# Mutating a nanobody against an Omnitrophota toxin

The starting design is a 123-residue nanobody that sits across strands and loops of a toxin from unclassified Candidatus Omnitrophota.

Starting design: QVQLQESGGGLVQPGGSLRLSCAASGDTSGVISVGWYRQAPGHQRELVAVKNIFGSTYYTESVKGRFTISRDNARKMVYLQMNSLKPEDTAVYYCNAEAFNYDRGRGGDENYWGQGTQVTVSS

Target, possibly one domain of the toxin: MNNGSSSFVWNLDREKENIKKHRVDFITASKVFKDPKRKIYKDFRHNAKEHRLFCIGKVGGKILTVRFVYREGKIRIFGAGFWRKDVL

CDR1 lies against target Y41, W83 and L88, while CDR2 meets target D43, F44 and F54. CDR3 reaches across target K39, Y41 and I56. Residues belong to the binder unless marked as the target's.

All structures and changes in binding here are predicted, not measured. Each mutant is built on and compared with the working design, the best so far.

## F100L

F100 rests on target K39, Y41 and I56. What does leucine do here?

Result: Predicted binding is much weaker, with no reliable pose. Leucine is also hydrophobic, so its shape may be the problem.

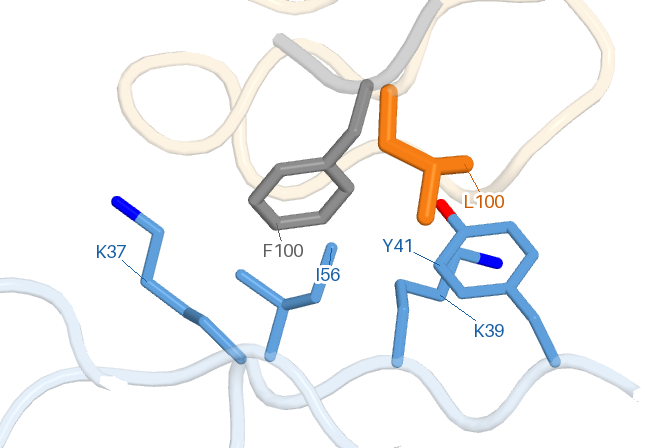
F100L overlaid on the earlier pose near target K39, Y41 and I56, with the old side chain gray, the new orange and the target blue. In every panel, a dashed line is a polar contact in that particular model; the discussion ignores those that don't recur across predictions.

## S56F

S56 hydrogen-bonds to target D43 and touches target F44. How does phenylalanine compare?

Result: The mutant is far less likely to bind, by the model, and has no clear placement. The ring probably lacks room.

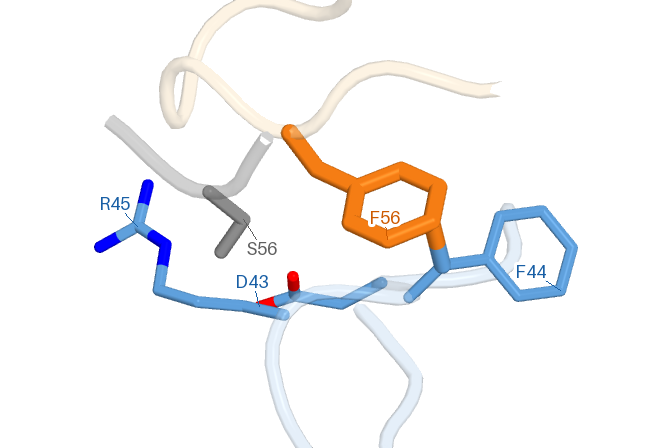
S56F beside target D43, F44 and R45.

## Y58R

Y58 lies against target F44. What follows when it becomes arginine?

Result: Predicted binding is stronger, making this the working design. R58 still touches target F44. Y37 gains a hydrogen bond to target H46, and E98 settles against target R45. N52 switches to the backbone of target D43, while S56 and Y102 each lose a hydrogen bond. The benefit may lie in this wider adjustment.

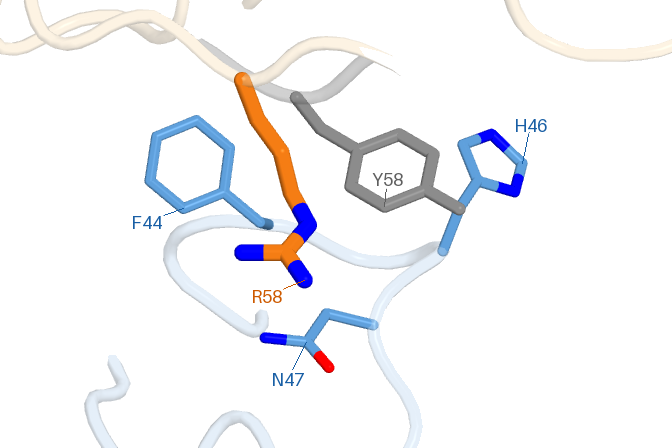
Y58R beside target F44, H46 and N47.

## E98Y + F100T + E110M

E98 forms a salt bridge with target R45, F100 covers target K39, Y41 and I56, and E110 has no steady partner. How does this combination fare?

Result: It comes out ahead in the prediction and is carried forward. Y98 lies against target Y41 and R45. T100 hydrogen-bonds to target Y41 and touches target I56 and W83. N101 gains a hydrogen bond to target K39, though S29 loses its bond to target W83. New packing and polar contacts may outweigh the lost salt bridge, but no single mutation can be credited.

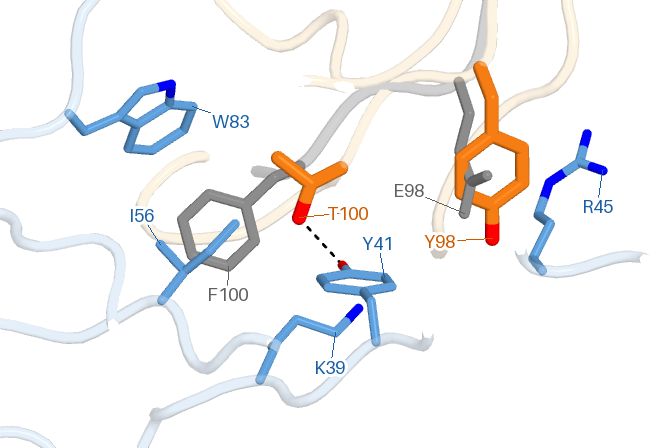
F100T and E98Y among target Y41, R45, I56 and W83.

## I32T + I53E + Y102M + D109Y

I32 touches target Y41, and I53 touches target F54 and V87. Y102 hydrogen-bonds to target D35 and the target K58 backbone, and D109 pairs with target K39. What happens when all four change?

Result: The set is expected to reduce affinity sharply, and no dependable pose emerges. Losses of both hydrophobic and polar contacts could contribute.

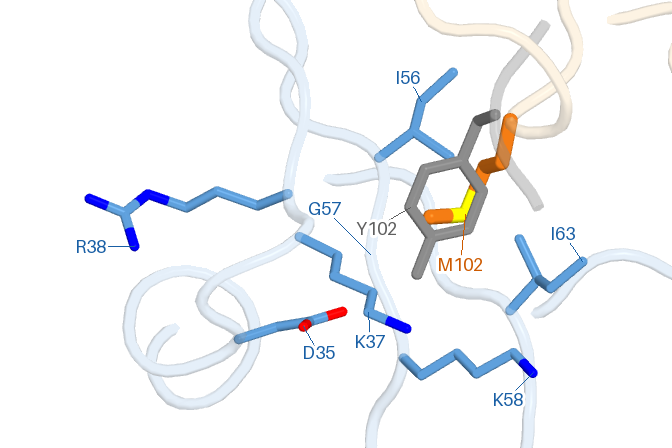
Y102M near target D35, K37, K58 and I63.

## F54W

Binder F54 nestles against target D43, F54, T65 and R67. What does a larger ring do?

Result: Predicted binding is much weaker. W54 keeps target T65 and R67 and reaches target A80, but leaves target D43 and F54. I53 also loses target F54, suggesting that the bulkier ring displaces the loop.

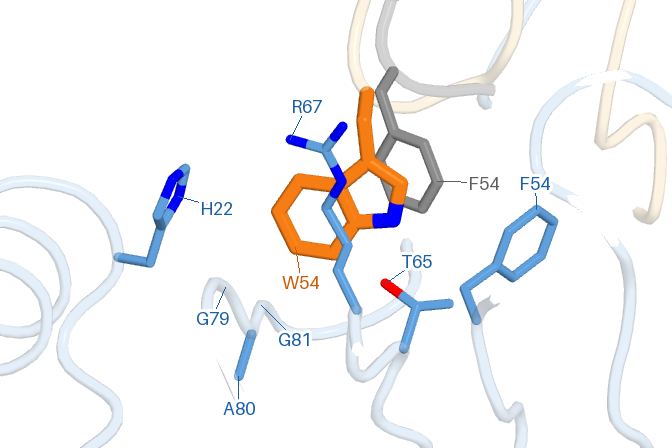
F54W among target F54, T65, R67 and A80.

## F54G + S56G + T57Q

Binder F54 occupies the patch around target R67, S56 touches target F44, and T57 only grazes it. How do two glycines and a glutamine compare?

Result: They fall far behind in the prediction, without a settled pose. Glycine removes packing surface and may loosen CDR2.

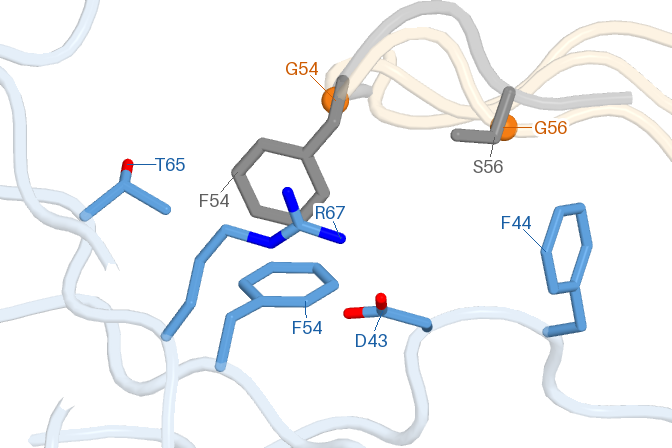
F54G and S56G overlaid on the earlier pose near target D43, F44 and R67.

## S29T + V31E + V50L + F54W

S29, V31 and V50 touch target K85, L88 and F44 respectively, and binder F54 meets the target R67 patch. What is their joint effect when mutated?

Result: Binding is far less likely, by the model, and the pose is uncertain. F54W was damaging alone and may be explanation enough.

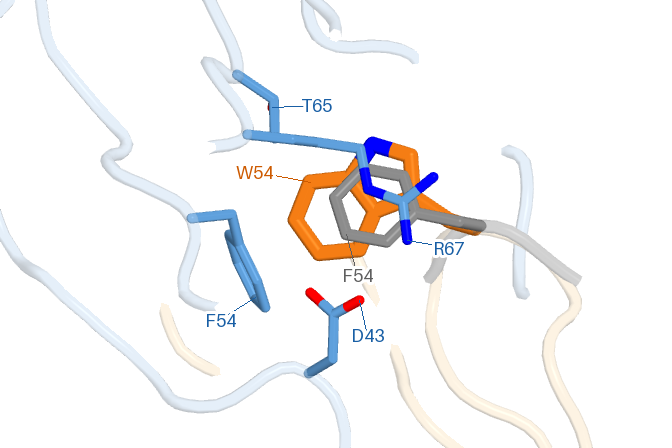
F54W overlaid on the earlier pose near target D43, F54, T65 and R67.

## S29D + D103V + M110E + N111D

S29 touches target K85, D103 forms a salt bridge with target K58, and N111 hydrogen-bonds to target R45. M110 has no lasting contact. What does redistributing the charges do?

Result: It is expected to enhance affinity, and this becomes the working design, with E110 restored but still unpartnered. D29 keeps target K85 and hydrogen-bonds to target W83, which V103 now touches. D111 forms a salt bridge with target R45. The acids plausibly suit these basic surroundings, though individual contributions are unresolved.

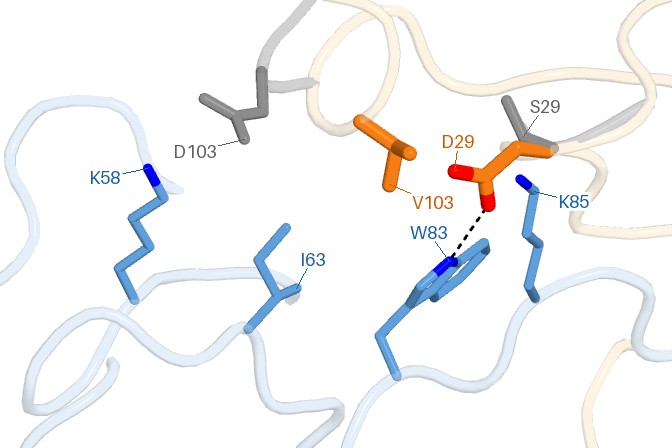
D103V and S29D near target K58, I63, W83 and K85.

## V50L + S56D + Y102Q

V50 and S56 flank target F44, while Y102 lies among target K37 to K39, I56 to K58 and I63. How do these replacements fare?

Result: They are predicted to weaken binding greatly, leaving no trustworthy pose. Crowding at target F44 or losing the tyrosine ring could be responsible.

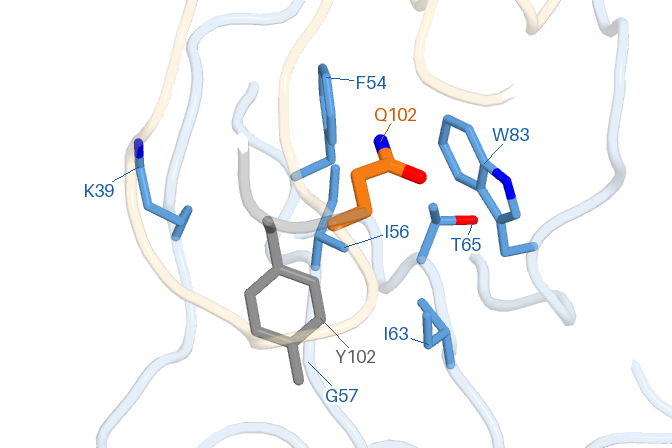
Y102Q overlaid on the earlier pose near target K39, I56 and I63.

## F54I + R58Y + Y102L

Binder F54 meets target D43, F54 and R67. R58 touches target F44, close to the like-charged target R52, and Y102 bonds to target D35. What if both rings become aliphatic and position 58 reverts?

Result: Predicted binding is far weaker, and the binder cannot be reliably placed. Undoing a favorable mutation probably compounds the loss of ring packing.

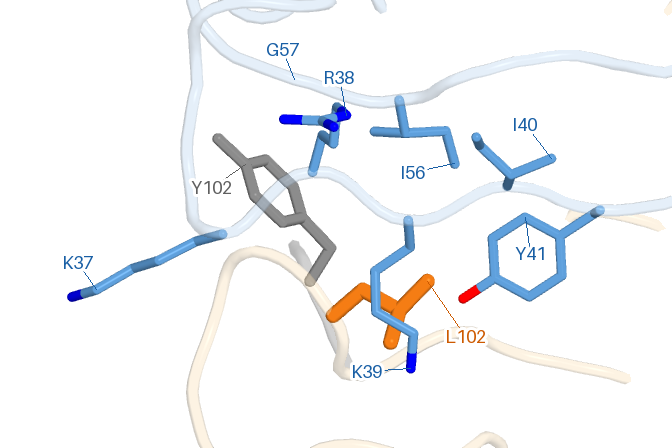
Y102L overlaid on the earlier pose near target K37, K39 and I56.

## N52V + R58E + N96W

N52 hydrogen-bonds to the target D43 backbone, R58 touches target F44 near target R52, and N96 brushes target R45. What comes of this set, which reverses the charge at 58?

Result: It comes out far behind in the prediction, with no clear pose. Any attraction to target R52 may be outweighed by the lost hydrogen bond or tryptophan's bulk.

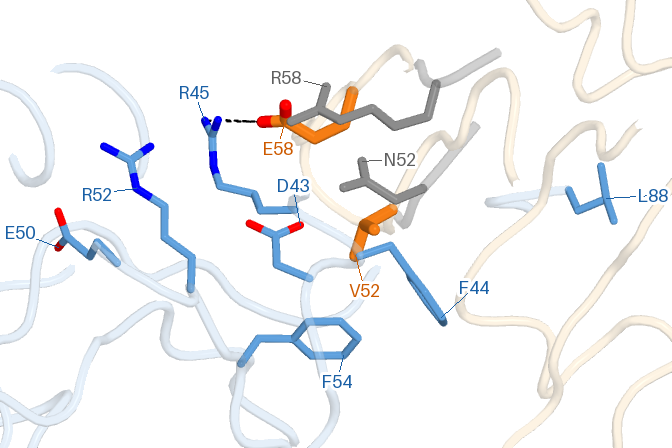
R58E and N52V near target D43, F44 and R52.

## G30R + S56E + Y98F + Y102L

G30 skims target W83, S56 touches target F44, Y98 rests on target Y41 and R45, and Y102 bonds to target D35 and K58. How does this mutant compare?

Result: Expected affinity drops steeply, and the pose is unresolved. Changes at 56 and 102 recur in poor mutants, but neither is isolated here.

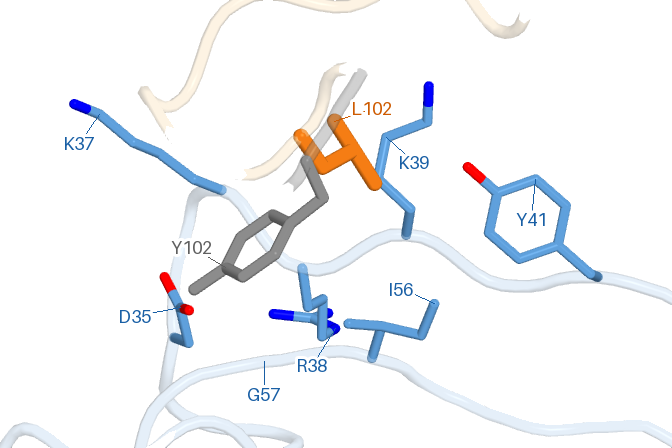
Y102L overlaid on the earlier pose near target D35, K37 and I56.

## N52F + F54Y + Y102E + D109T

Binder N52 and F54 contact target D43, Y102 bonds to target D35, and D109 bonds to target K39 and Y41. What happens when both loops change?

Result: The mutant is much less likely to bind, by the model. It adopts a different pose, with F52 near target I19 and R23 and Y54 near target K31 and V59. E102 and T109 have no steady partners, suggesting that the original anchoring is lost.

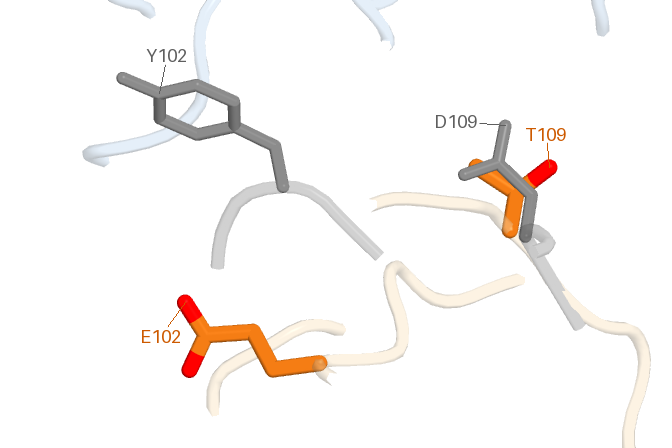
Y102E and D109T with the old binder overlaid on the new pose and no target residue close enough to draw.

## Y98T

Y98 lies against target Y41 and R45. What does the smaller threonine do?

Result: Predicted binding is weaker. T98 keeps target R45 but loses target Y41, probably because it is too short to span both.

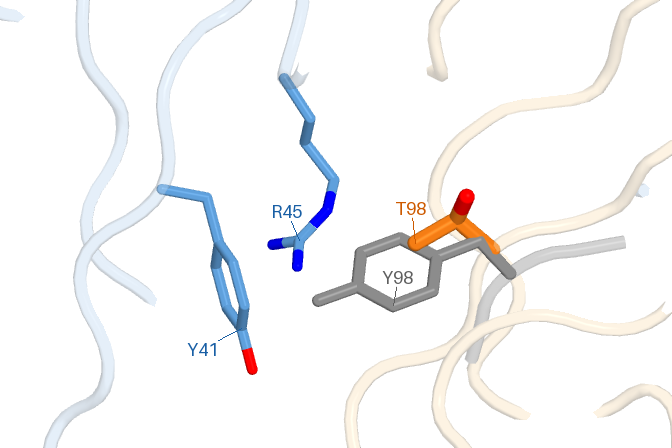
Y98T beside target Y41 and R45.

## I32P

I32 sits among target Y41, F54 and W83. How does proline fare?

Result: It is predicted to weaken binding severely, with no convincing pose. Proline may distort the backbone and fill this aromatic cluster poorly.

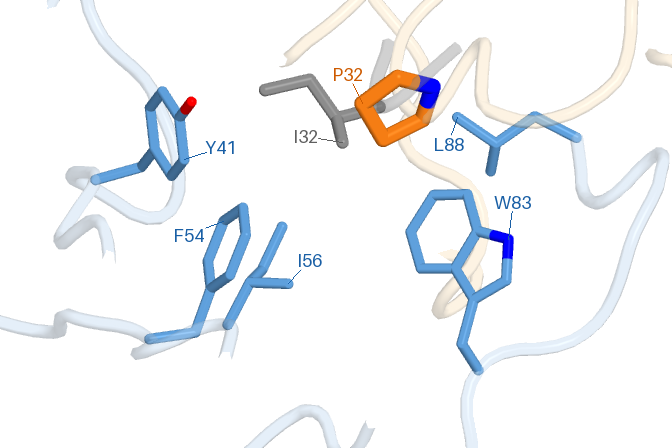
I32P overlaid on the earlier pose near target Y41, F54 and W83.

## D29E + Y98R + Y102F + D111N

D29 bonds to target W83, Y98 covers target Y41 and R45, Y102 bonds to target D35 and K58, and D111 pairs with target R45. What do these mostly conservative mutations do?

Result: They are expected to reduce affinity greatly. F102 keeps most of the packing but neither hydrogen bond. E29 retains only target K85, R98 merely grazes target Y41, and N111 has no steady contact. The lost polar contacts probably matter collectively.

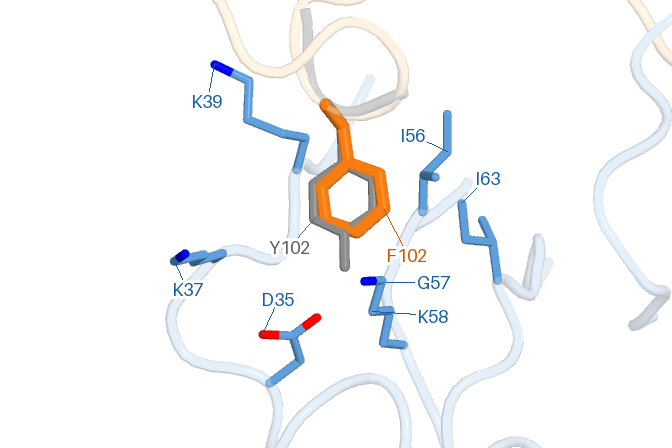
Y102F among target D35, K37, K58 and I63.

## I53F

I53 touches target F54 and W83. What happens with an aromatic side chain here?

Result: The mutant lands far behind in the prediction and lacks a reliable pose. The rigid ring may not fit where isoleucine does.

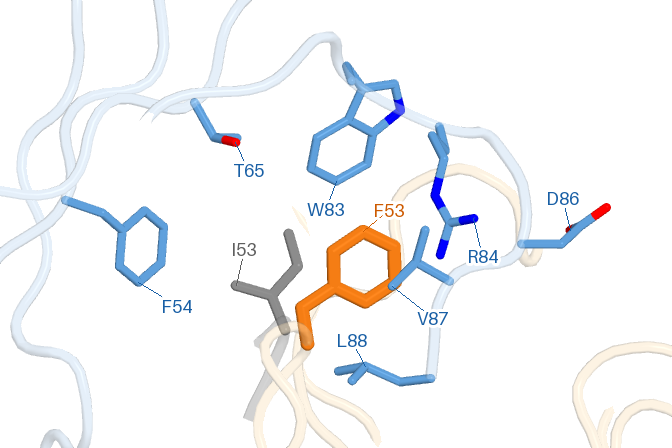
I53F overlaid on the earlier pose near target F54, W83 and V87.

## S56Y

S56 rests against target F44. How does tyrosine compare?

Result: Predicted binding is much weaker. The pose shifts, Y56 meets target K58, and the binder's Y37, I53 and F54 each lose a contact. As with S56F, a large ring seems not to fit.

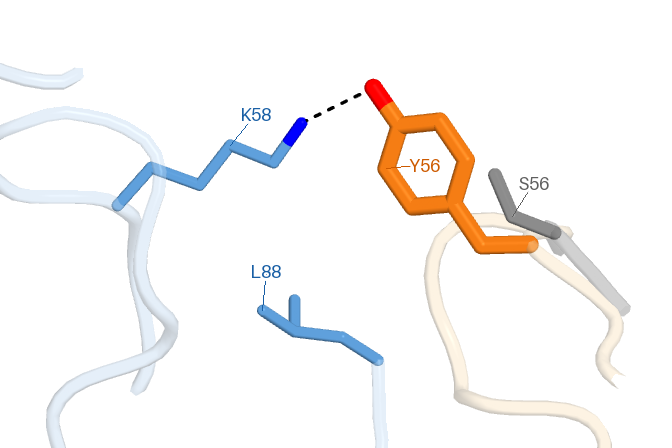
S56Y near target K58 and L88, with the old binder overlaid on the new pose.

## S29D + Y58R + E98Y + F100T + D103V + N111D

The best design overall carries these mutations, and its predicted binding is far stronger than the start's, with a confidently modelled interface.

Final design: QVQLQESGGGLVQPGGSLRLSCAASGDTDGVISVGWYRQAPGHQRELVAVKNIFGSTRYTESVKGRFTISRDNARKMVYLQMNSLKPEDTAVYYCNAYATNYVRGRGGDEDYWGQGTQVTVSS

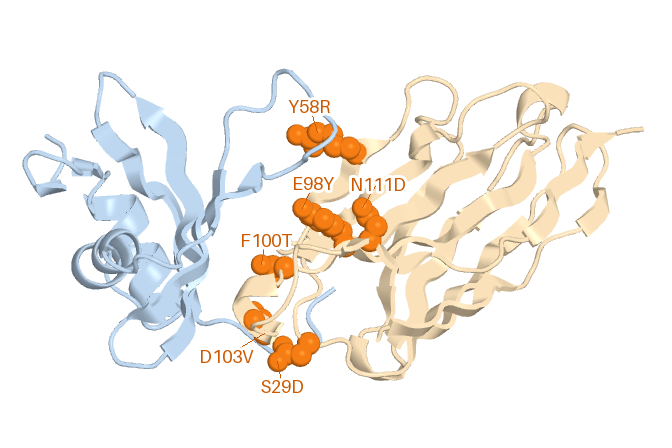
The final complex, with the target pale blue, the binder pale orange and side chains that differ from the start as orange spheres.

## What this target wants from a binder

The predictions favor closely fitted hydrophobic side chains, the binder's I32, I53 and F54, on the surface formed by target Y41, F54, W83 and R67. Around target F44, they favor a small serine at 56 and arginine over tyrosine at 58.

In CDR3, the favored design spans target Y41 and R45 with Y98 and hydrogen-bonds to target Y41 through T100. Y102 supplies both packing and hydrogen bonds, and the acids D29, D109 and D111 meet target K85, K39 and R45 respectively. Apart from Y98, these positions' preferred residues are supported only by combined mutations.

The predictions argue against larger rings at 53, 54 and 56, proline at 32, leucine at 100 and threonine at 98. Every mutant that replaces Y102 also fares badly, although none changes it alone.